Client: The target is a glutaredoxin from Erysipelothrix: MTKIMMLTQDNCPKCMALKNYLELGLRNKYAEHIEVVKREDDPERFKSIALEHGIMATPVLIGGGEVLVDTNPSKVNAFFEKII

My starting nanobody, numbered sequentially along its chain, is: QVQLVESGGGSVQAGGSLRLSCAASGSIDDINMLGWFRQAPGKEREGVAALIRFLEITYYADSVKGRFTVSLDNAKNTVYLQMNSLKPEDTALYYCAAARSIGKGKLRPPSYDYWGQGTQVTVSA

The two are predicted to dock like this:
């Protein structure tokens, strides 16, 4: 099963917006494909992944050899449809 | 346009401490990597310490590990270099540097886009 990493953190309005879209807008359609990596829960893993991909803000989605940094609904839909 | 202004240099005896400051101004919202470099007379400029702004990950040259600490005050847009247990071989002109991209060579001068004019540190035996 193809897995998508979601890098996220507390006190992040865009992170909350993405979470709400995935859960409420998409009705958890992709929930089983998503591994959440939260900065506060696993800071060393978060930093390692972020450094590897040159990530400088949250949230991001990572998978299928791609990184999505602009996580508006249209781009999120396209990202999952391309990979899943 | 980014301006970097170093301060805090001076003369100190071996074993002493100094704290360097680098005030950043201009179009700095997308600066993601900050570094300290030094150049002694007749030597190449070398990396001392670096910091990735978002991740707060630090890098140090082996020669300064455990003695120097790099830190950032985002509210003041100021990066610091705390230098403890100073040695005569630390004598150099110290430069602050900044980059928009996170380069693979965190302590390599070509990874940095903007440079200050430097502040002198002199450590006597």
């Amino acid at each position: 099963m193809t897995k998508i990493m979601m890098l996220t953190q507390d006190n992040c309005p865009k992170c909350m917006a993405l979470k709400n879209y995935l859960e409420l807008g998409l009705r958890n359609k992709y929930a089983e494909h998503i591994e959440v990596v939260k900065r506060e829960d696993d800071p060393e893993r978060f930093k390692s992944i972020a450094l590897e991909h040159g990530i400088m803000a949250t949230p991001v989605l990572i998978g299928g050899g791609e990184v999505l940094v602009d996580t508006n609904p249209s781009k999120v839909n396209a990202f999952f449809e391309k990979i899943i | 346009q980014v301006q970097l202004v170093e301060s805090g240099g001076g003369s100190v005896q071996a074993g002493g401490s100094l704290r360097l400051s680098c005030a950043a101004s201009g179009s700095i919202d997308d600066i993601n990597m900050l570094g300290w470099f030094r150049q002694a007379p007749g030597k190449e400029r070398e990396g001392v310490a670096a910091l990735i702004r978002f991740l707060e990950i630090t890098y140090y040259a082996d020669s300064v590990k455990g003695r120097f600490t790099v830190s950032l005050d985002n509210a003041k847009n100021t990066v610091y270099l705390q230098m403890n247990s100073l040695k005569p071989e630390d004598t150099a002109l110290y430069y602050c540097a900044a980059a928009r991209s996170i380069g693979k060579g965190k302590l390599r001068p070509p990874s940095y886009d903007y440079w200050g004019q430097g502040t002198q540190v002199t450590v006597s035996a």

Where does it sit?

Consultant: Across target helix residues Phe46, Lys47, Ala50 and Leu51 and nearby loops. In the binder's CDR2, Phe54 lies against target Phe46, Met56 and Ala57, with a backbone hydrogen bond to Arg39. Binder Leu55 covers target Ala50 and Leu51, and binder Ile57 meets target Lys47. Binder Asn32 (CDR1) and Ile102 (CDR3) rest on target Met56. Every structure and binding change here is a computational prediction, not an observation.

Client: What do p.Ile52Leu and p.Glu56Asp do in CDR2?

Consultant: The variant ranks better and becomes the working design. Binder residue 52 still grazes target Leu51, the shorter Asp56 now brushes target Lys47, and binder Phe54 gains target Ile55. These conservative replacements may settle the loop, though their effects are inseparable.

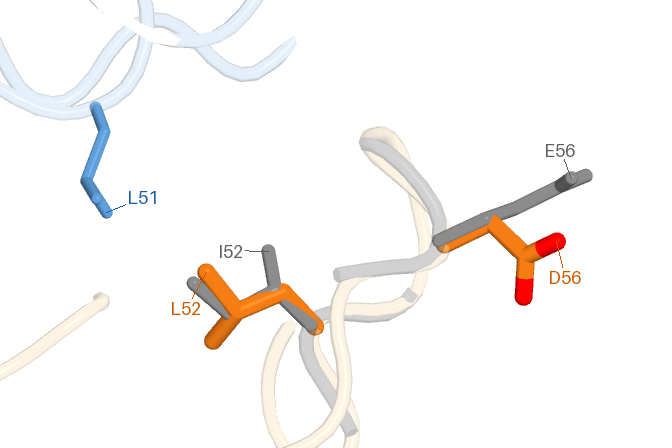
Replacements p.Ile52Leu and p.Glu56Asp near target Leu51, with old side chains gray, new ones orange and target residues blue. Dashes in these pictures mark polar contacts in a single prediction; a bond that most other predictions lack is treated as absent in the text.

Client: And p.Asn32Gln in CDR1 with p.Leu52Ile?

Consultant: It is predicted to bind far worse, with no reliable placement. The starting design accommodated Ile52, so I suspect the longer Gln32 fits poorly against target Met56.

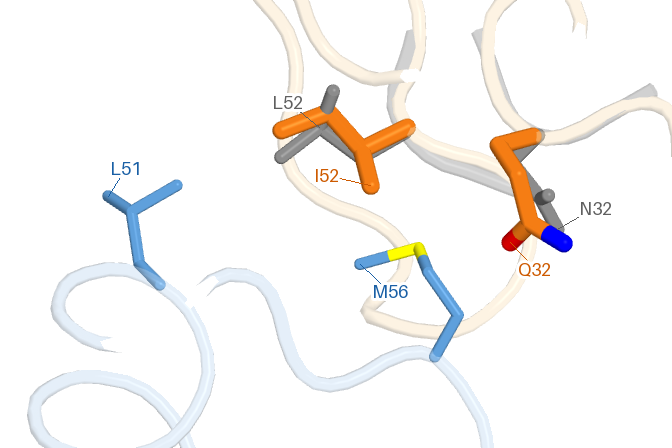
Replacements p.Asn32Gln and p.Leu52Ile near target Leu51 and Met56.

Client: What about p.Asp30Gly in CDR1 and p.Ser101Thr in CDR3?

Consultant: The ranking is essentially unchanged, so the working design stays. Neither position engages the target consistently, before or after.

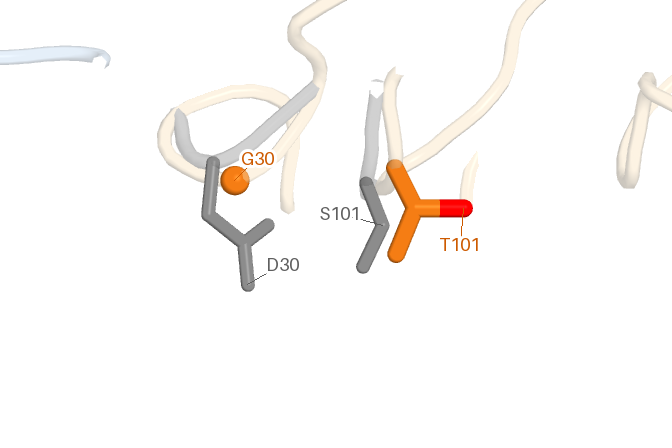
Replacements p.Asp30Gly and p.Ser101Thr, with no target residue close enough to draw.

Client: How about p.Leu55Gln in CDR2 with p.Lys106Trp in CDR3?

Consultant: That is expected to hurt badly, and its binding geometry is uncertain. A polar amide probably suits target Ala50 and Leu51 less than leucine does. Bulky tryptophan could also intrude where binder Lys106 only skimmed target Leu51.

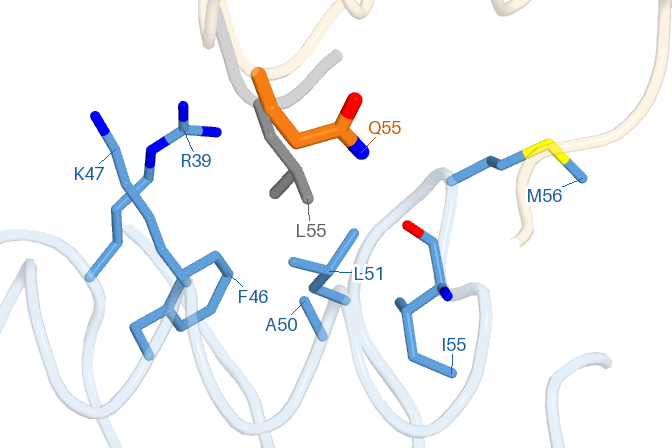
Replacement p.Leu55Gln, overlaid on the earlier pose, near target Lys47, Ala50 and Leu51.

Client: And p.Asp56Lys with p.Ile57Phe in CDR2?

Consultant: This variant ranks far worse and finds no dependable pose. Both original residues adjoin target Lys47, which may repel a new positive charge or leave little room for a ring.

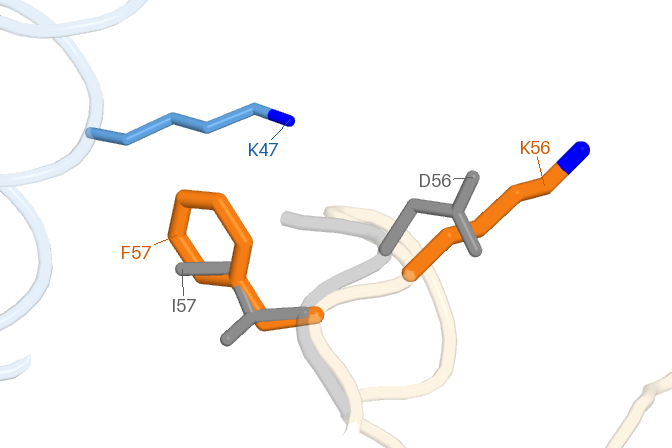
Replacements p.Asp56Lys and p.Ile57Phe, overlaid on the earlier pose, beside target Lys47.

Client: What comes of p.Asn32Asp with p.Leu52Arg?

Consultant: Binding is predicted to weaken sharply, and the model cannot place the binder convincingly. The original residues neighbour target Met56 and Leu51 respectively, greasy side chains that offer little compensation for burying a charge.

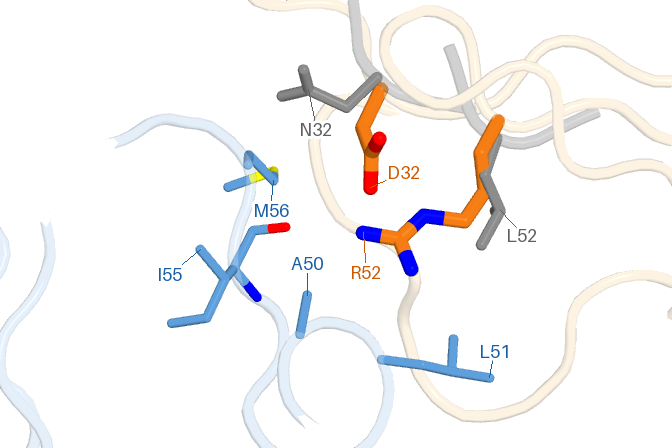
Replacements p.Asn32Asp and p.Leu52Arg, overlaid on the earlier pose, near target Leu51 and Met56.

Client: How do p.Ile57Leu and p.Lys106Gln fare?

Consultant: They outperform the working design in silico and are carried forward. Binder Leu57 still leans on target Lys47, Gln106 still skims target Leu51, and binder Ile102 gains target Gly54. Leucine may fit the lysine's hydrocarbon stem better, but the credit belongs to the pair.

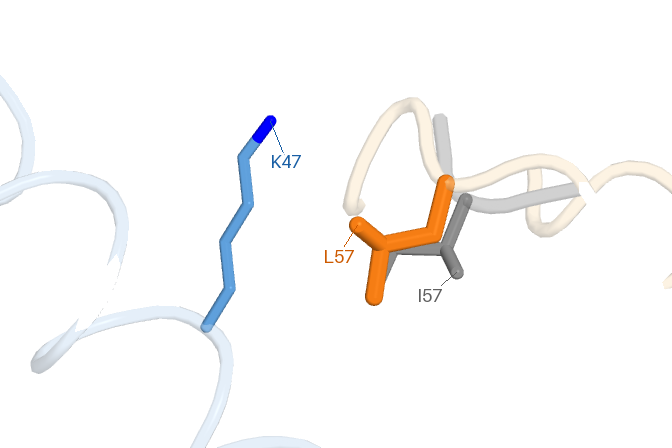
Replacement p.Ile57Leu beside target Lys47.

Client: What about p.Asp56Asn with p.Arg100Lys in CDR3?

Consultant: It ranks far worse, without a trustworthy pose. Binder Asp56 lightly touches target Arg39 and Lys47, so neutralizing it may forfeit an attraction. Binder Arg100 only grazes target Met56, but might support its own loop.

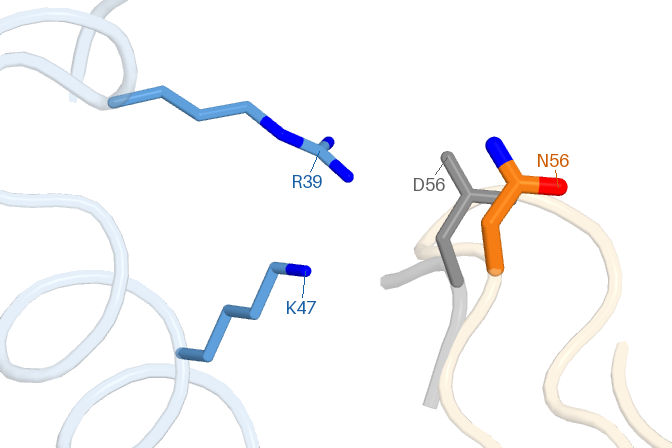
Replacement p.Asp56Asn, overlaid on the earlier pose, near target Arg39 and Lys47.

Client: And p.Ile28Thr in CDR1 with p.Leu57Glu?

Consultant: The pair is expected to hurt. Binder residue 28 stays off the interface, while Glu57 keeps contact with target Lys47 and adds a salt bridge. Binder Leu55 gains target Phe46 but loses a backbone hydrogen bond to Lys47, perhaps a poor exchange.

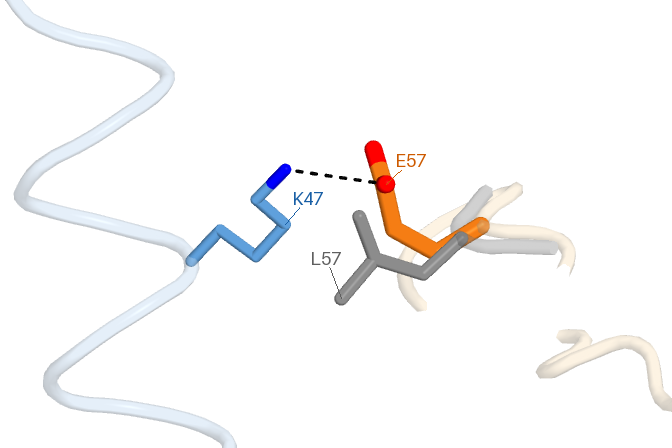
Replacement p.Leu57Glu beside target Lys47.

Client: What happens with p.Phe54Lys and p.Ile102Arg?

Consultant: The variant underperforms severely in silico, with no credible docking. Binder Phe54 nestles among target Phe46, Ile55, Met56 and Ala57, and binder Ile102 covers target Gly54 and Met56. Charged replacements probably suit this nonpolar surface poorly.

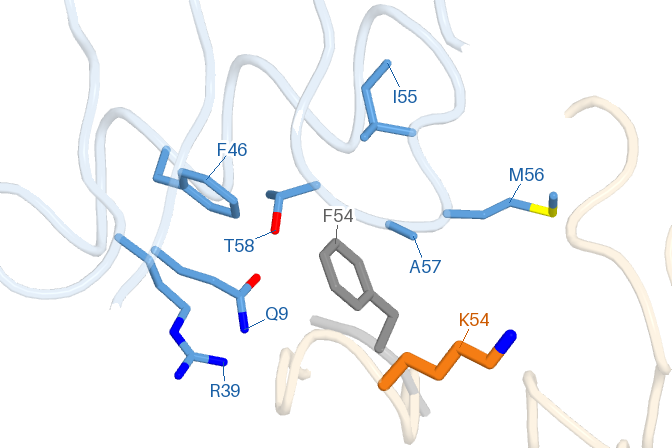
Replacement p.Phe54Lys among target Arg39, Phe46, Ile55, Met56 and Ala57.

Client: How about p.Leu57Glu with p.Tyr59Ser in CDR2?

Consultant: It ranks worse. Binder Ser59 loses tyrosine's light touch on target Leu51. Glu57 again forms its salt bridge, and binder Leu55 again trades its hydrogen bond to target Lys47 for contact with Phe46. The repetition implicates glutamate: an exposed salt bridge need not repay what it disturbs.

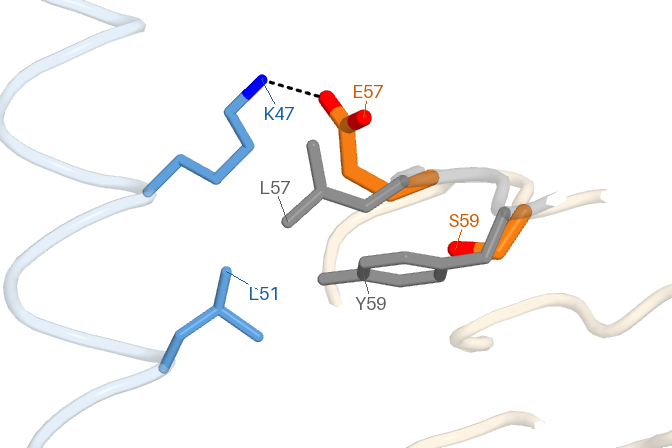
Replacements p.Leu57Glu and p.Tyr59Ser near target Lys47 and Leu51.

Client: And p.Leu55Ile with p.Arg100Ala?

Consultant: These are predicted to weaken binding greatly, leaving the pose unresolved. Binder Leu55 fits against target Lys47, Ala50 and Leu51, with backbone hydrogen bonds to Arg39 and Lys47. Isoleucine branches nearer the backbone and could upset that, though losing binder Arg100 may matter as much.

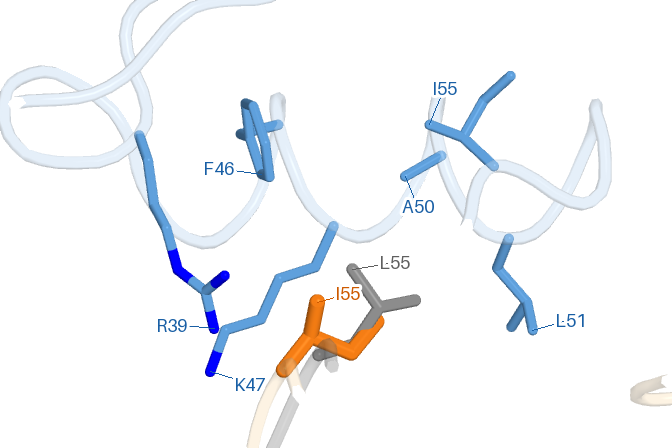
Replacement p.Leu55Ile, overlaid on the earlier pose, near target Arg39, Lys47, Ala50 and Leu51.

Client: What do p.Ile31Leu in CDR1 and p.Gly103Ser in CDR3 do?

Consultant: They are expected to help, and both join the working design. Binder residue 31 remains off the interface, Ser103 begins to brush target Leu51, and binder Lys104 now rests on that leucine. Replacing flexible glycine may steady CDR3.

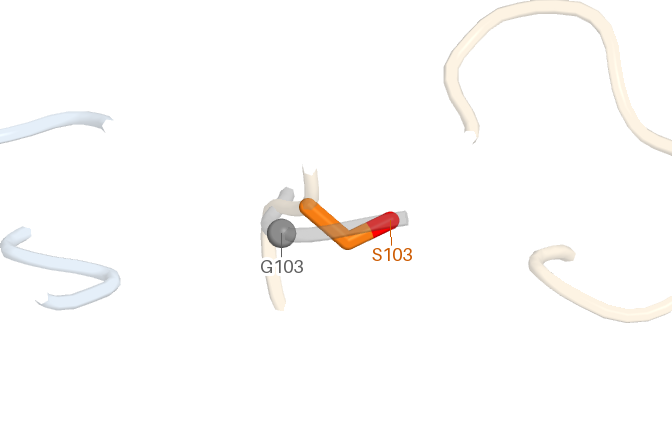
Replacement p.Gly103Ser, with no target residue close enough to draw.

Client: And p.Ser101Thr with p.Ile102Val?

Consultant: This variant is predicted to bind worse. Binder residue 101 grazes target Met56 either way. Ile102 spans target Leu51, Gly54 and Met56, whereas Val102 keeps only Met56, and binder Lys104 loses target Leu51. Threonine was tolerated in an earlier pair, so the smaller valine is the likelier cause.

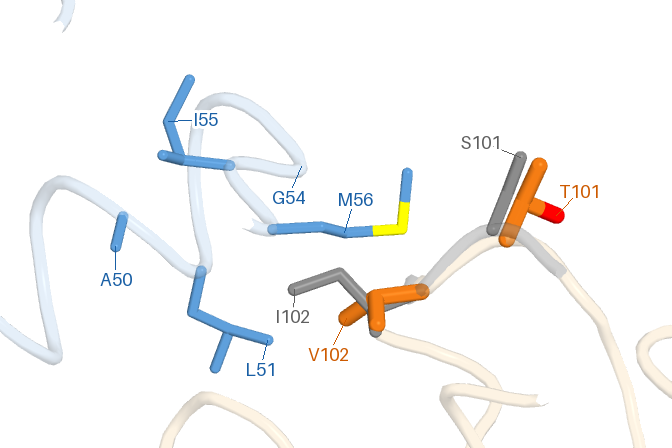
Replacements p.Ser101Thr and p.Ile102Val near target Leu51, Gly54 and Met56.

Client: What about p.Phe54Gln with p.Leu57Arg?

Consultant: It ranks far worse, and its placement is unreliable. Glutamine lacks the broad ring that lies against target Phe46 and Met56, while arginine brings like charge beside target Lys47. Either could be responsible.

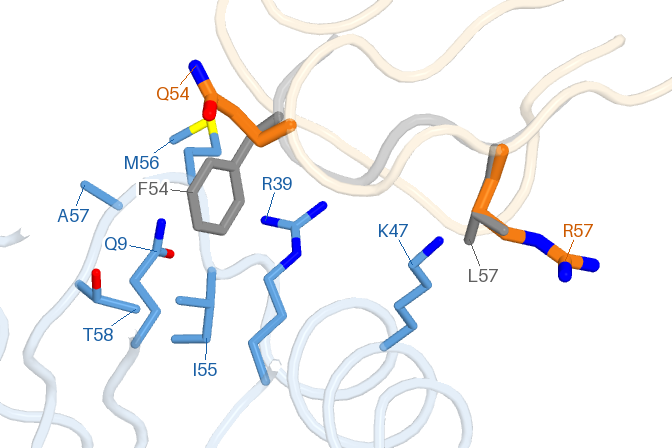
Replacements p.Phe54Gln and p.Leu57Arg, overlaid on the earlier pose, near target Arg39, Lys47 and Met56.

Client: How do p.Ile102Leu and p.Lys104Val fare in CDR3?

Consultant: They underperform by a wide margin in silico. Binder Leu102 keeps target Gly54 and Met56 but loses Leu51, and the short Val104 no longer reaches Leu51 either. Shape and reach appear to matter beyond hydrophobicity.

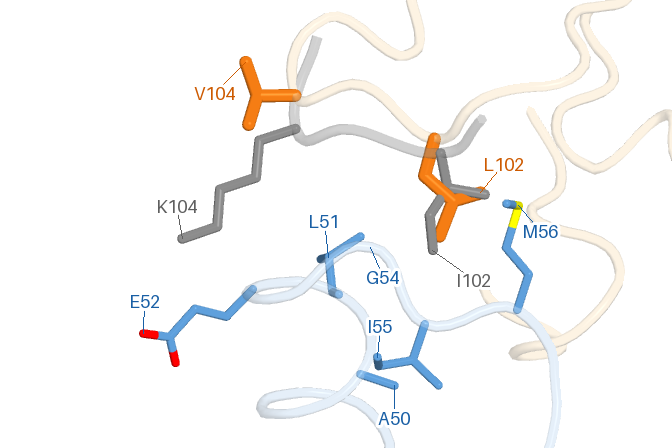
Replacements p.Ile102Leu and p.Lys104Val near target Leu51, Glu52, Gly54 and Met56.

Client: And p.Leu34Phe in CDR1 with p.Gly105Lys in CDR3?

Consultant: The pair is predicted to strengthen binding and is kept. Neither position holds a lasting contact with the target, before or after, but binder Lys104 gains target Glu52. The effect may be indirect, through loop shape; the contacts do not show how.

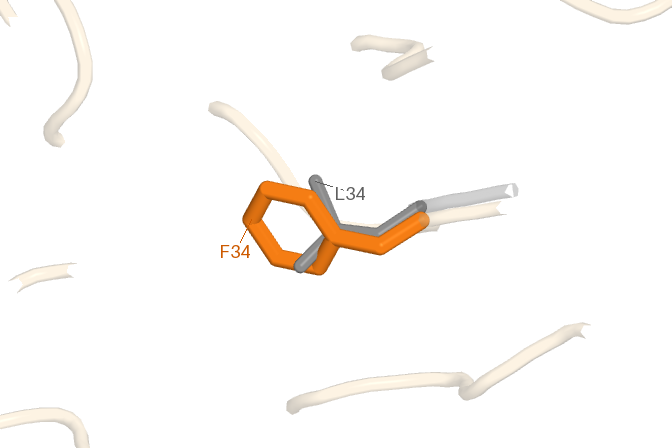
Replacement p.Leu34Phe, with no target residue close enough to draw.

Client: What about p.Leu55Arg with p.Arg100Ile?

Consultant: It is expected to hurt greatly, and no convincing pose emerges. Arginine would put positive charge near target Arg39 and Lys47, where leucine covers Ala50 and Leu51. Binder Arg100, at the edge of target Met56, changes too, so the cause is ambiguous.

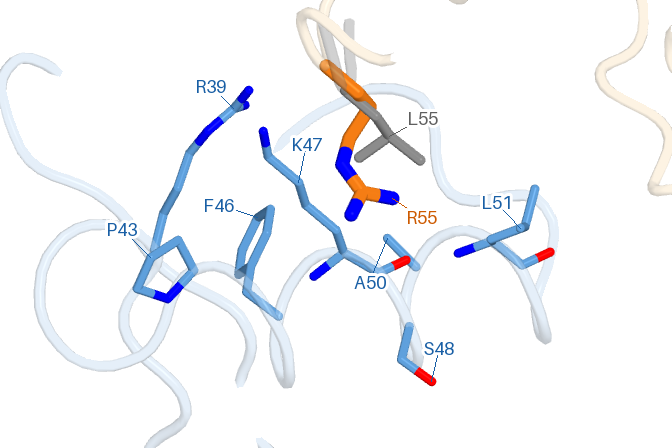
Replacement p.Leu55Arg, overlaid on the earlier pose, near target Arg39, Lys47, Ala50 and Leu51.

Client: Which design comes out best?

Consultant: The one carrying p.Ile31Leu, p.Leu34Phe, p.Ile52Leu, p.Glu56Asp, p.Ile57Leu, p.Gly103Ser, p.Gly105Lys and p.Lys106Gln. It ranks far better than the start, with moderate confidence in its predicted interface.

Its sequence is: QVQLVESGGGSVQAGGSLRLSCAASGSIDDLNMFGWFRQAPGKEREGVAALLRFLDLTYYADSVKGRFTVSLDNAKNTVYLQMNSLKPEDTALYYCAAARSISKKQLRPPSYDYWGQGTQVTVSA

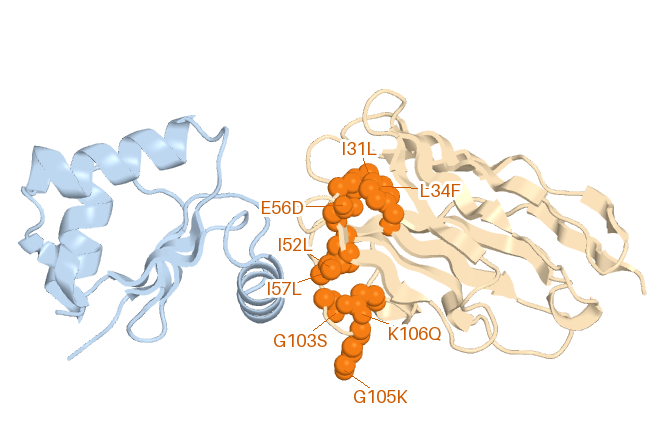
The final complex, with the target pale blue, the binder pale orange and side chains differing from the start as orange spheres.

Client: So what does this target want from a binder?

Consultant: The predictions favor nonpolar side chains of particular shapes. In CDR2, that means aromatic Phe54 against target Phe46, Ile55, Met56 and Ala57, Leu55 over target Ala50 and Leu51, and Leu57 along target Lys47. Backbone hydrogen bonds to target Arg39 and Lys47 accompany them. In CDR3, they favor Ile102 spanning target Leu51, Gly54 and Met56, and a long, positive Lys104 lying on target Leu51 and forming a salt bridge with Glu52. Binder Asn32, on target Met56, and the peripheral Asp56 and Arg100 look worth keeping.

They disfavor polar or charged replacements at binder positions 54, 55 and 57, positive charge beside target Lys47, and even close substitutes for binder Leu55 or Ile102. Because every variant pairs two replacements, these preferences are inferences. The predicted gains come from keeping the central contacts while adjusting the residues around them.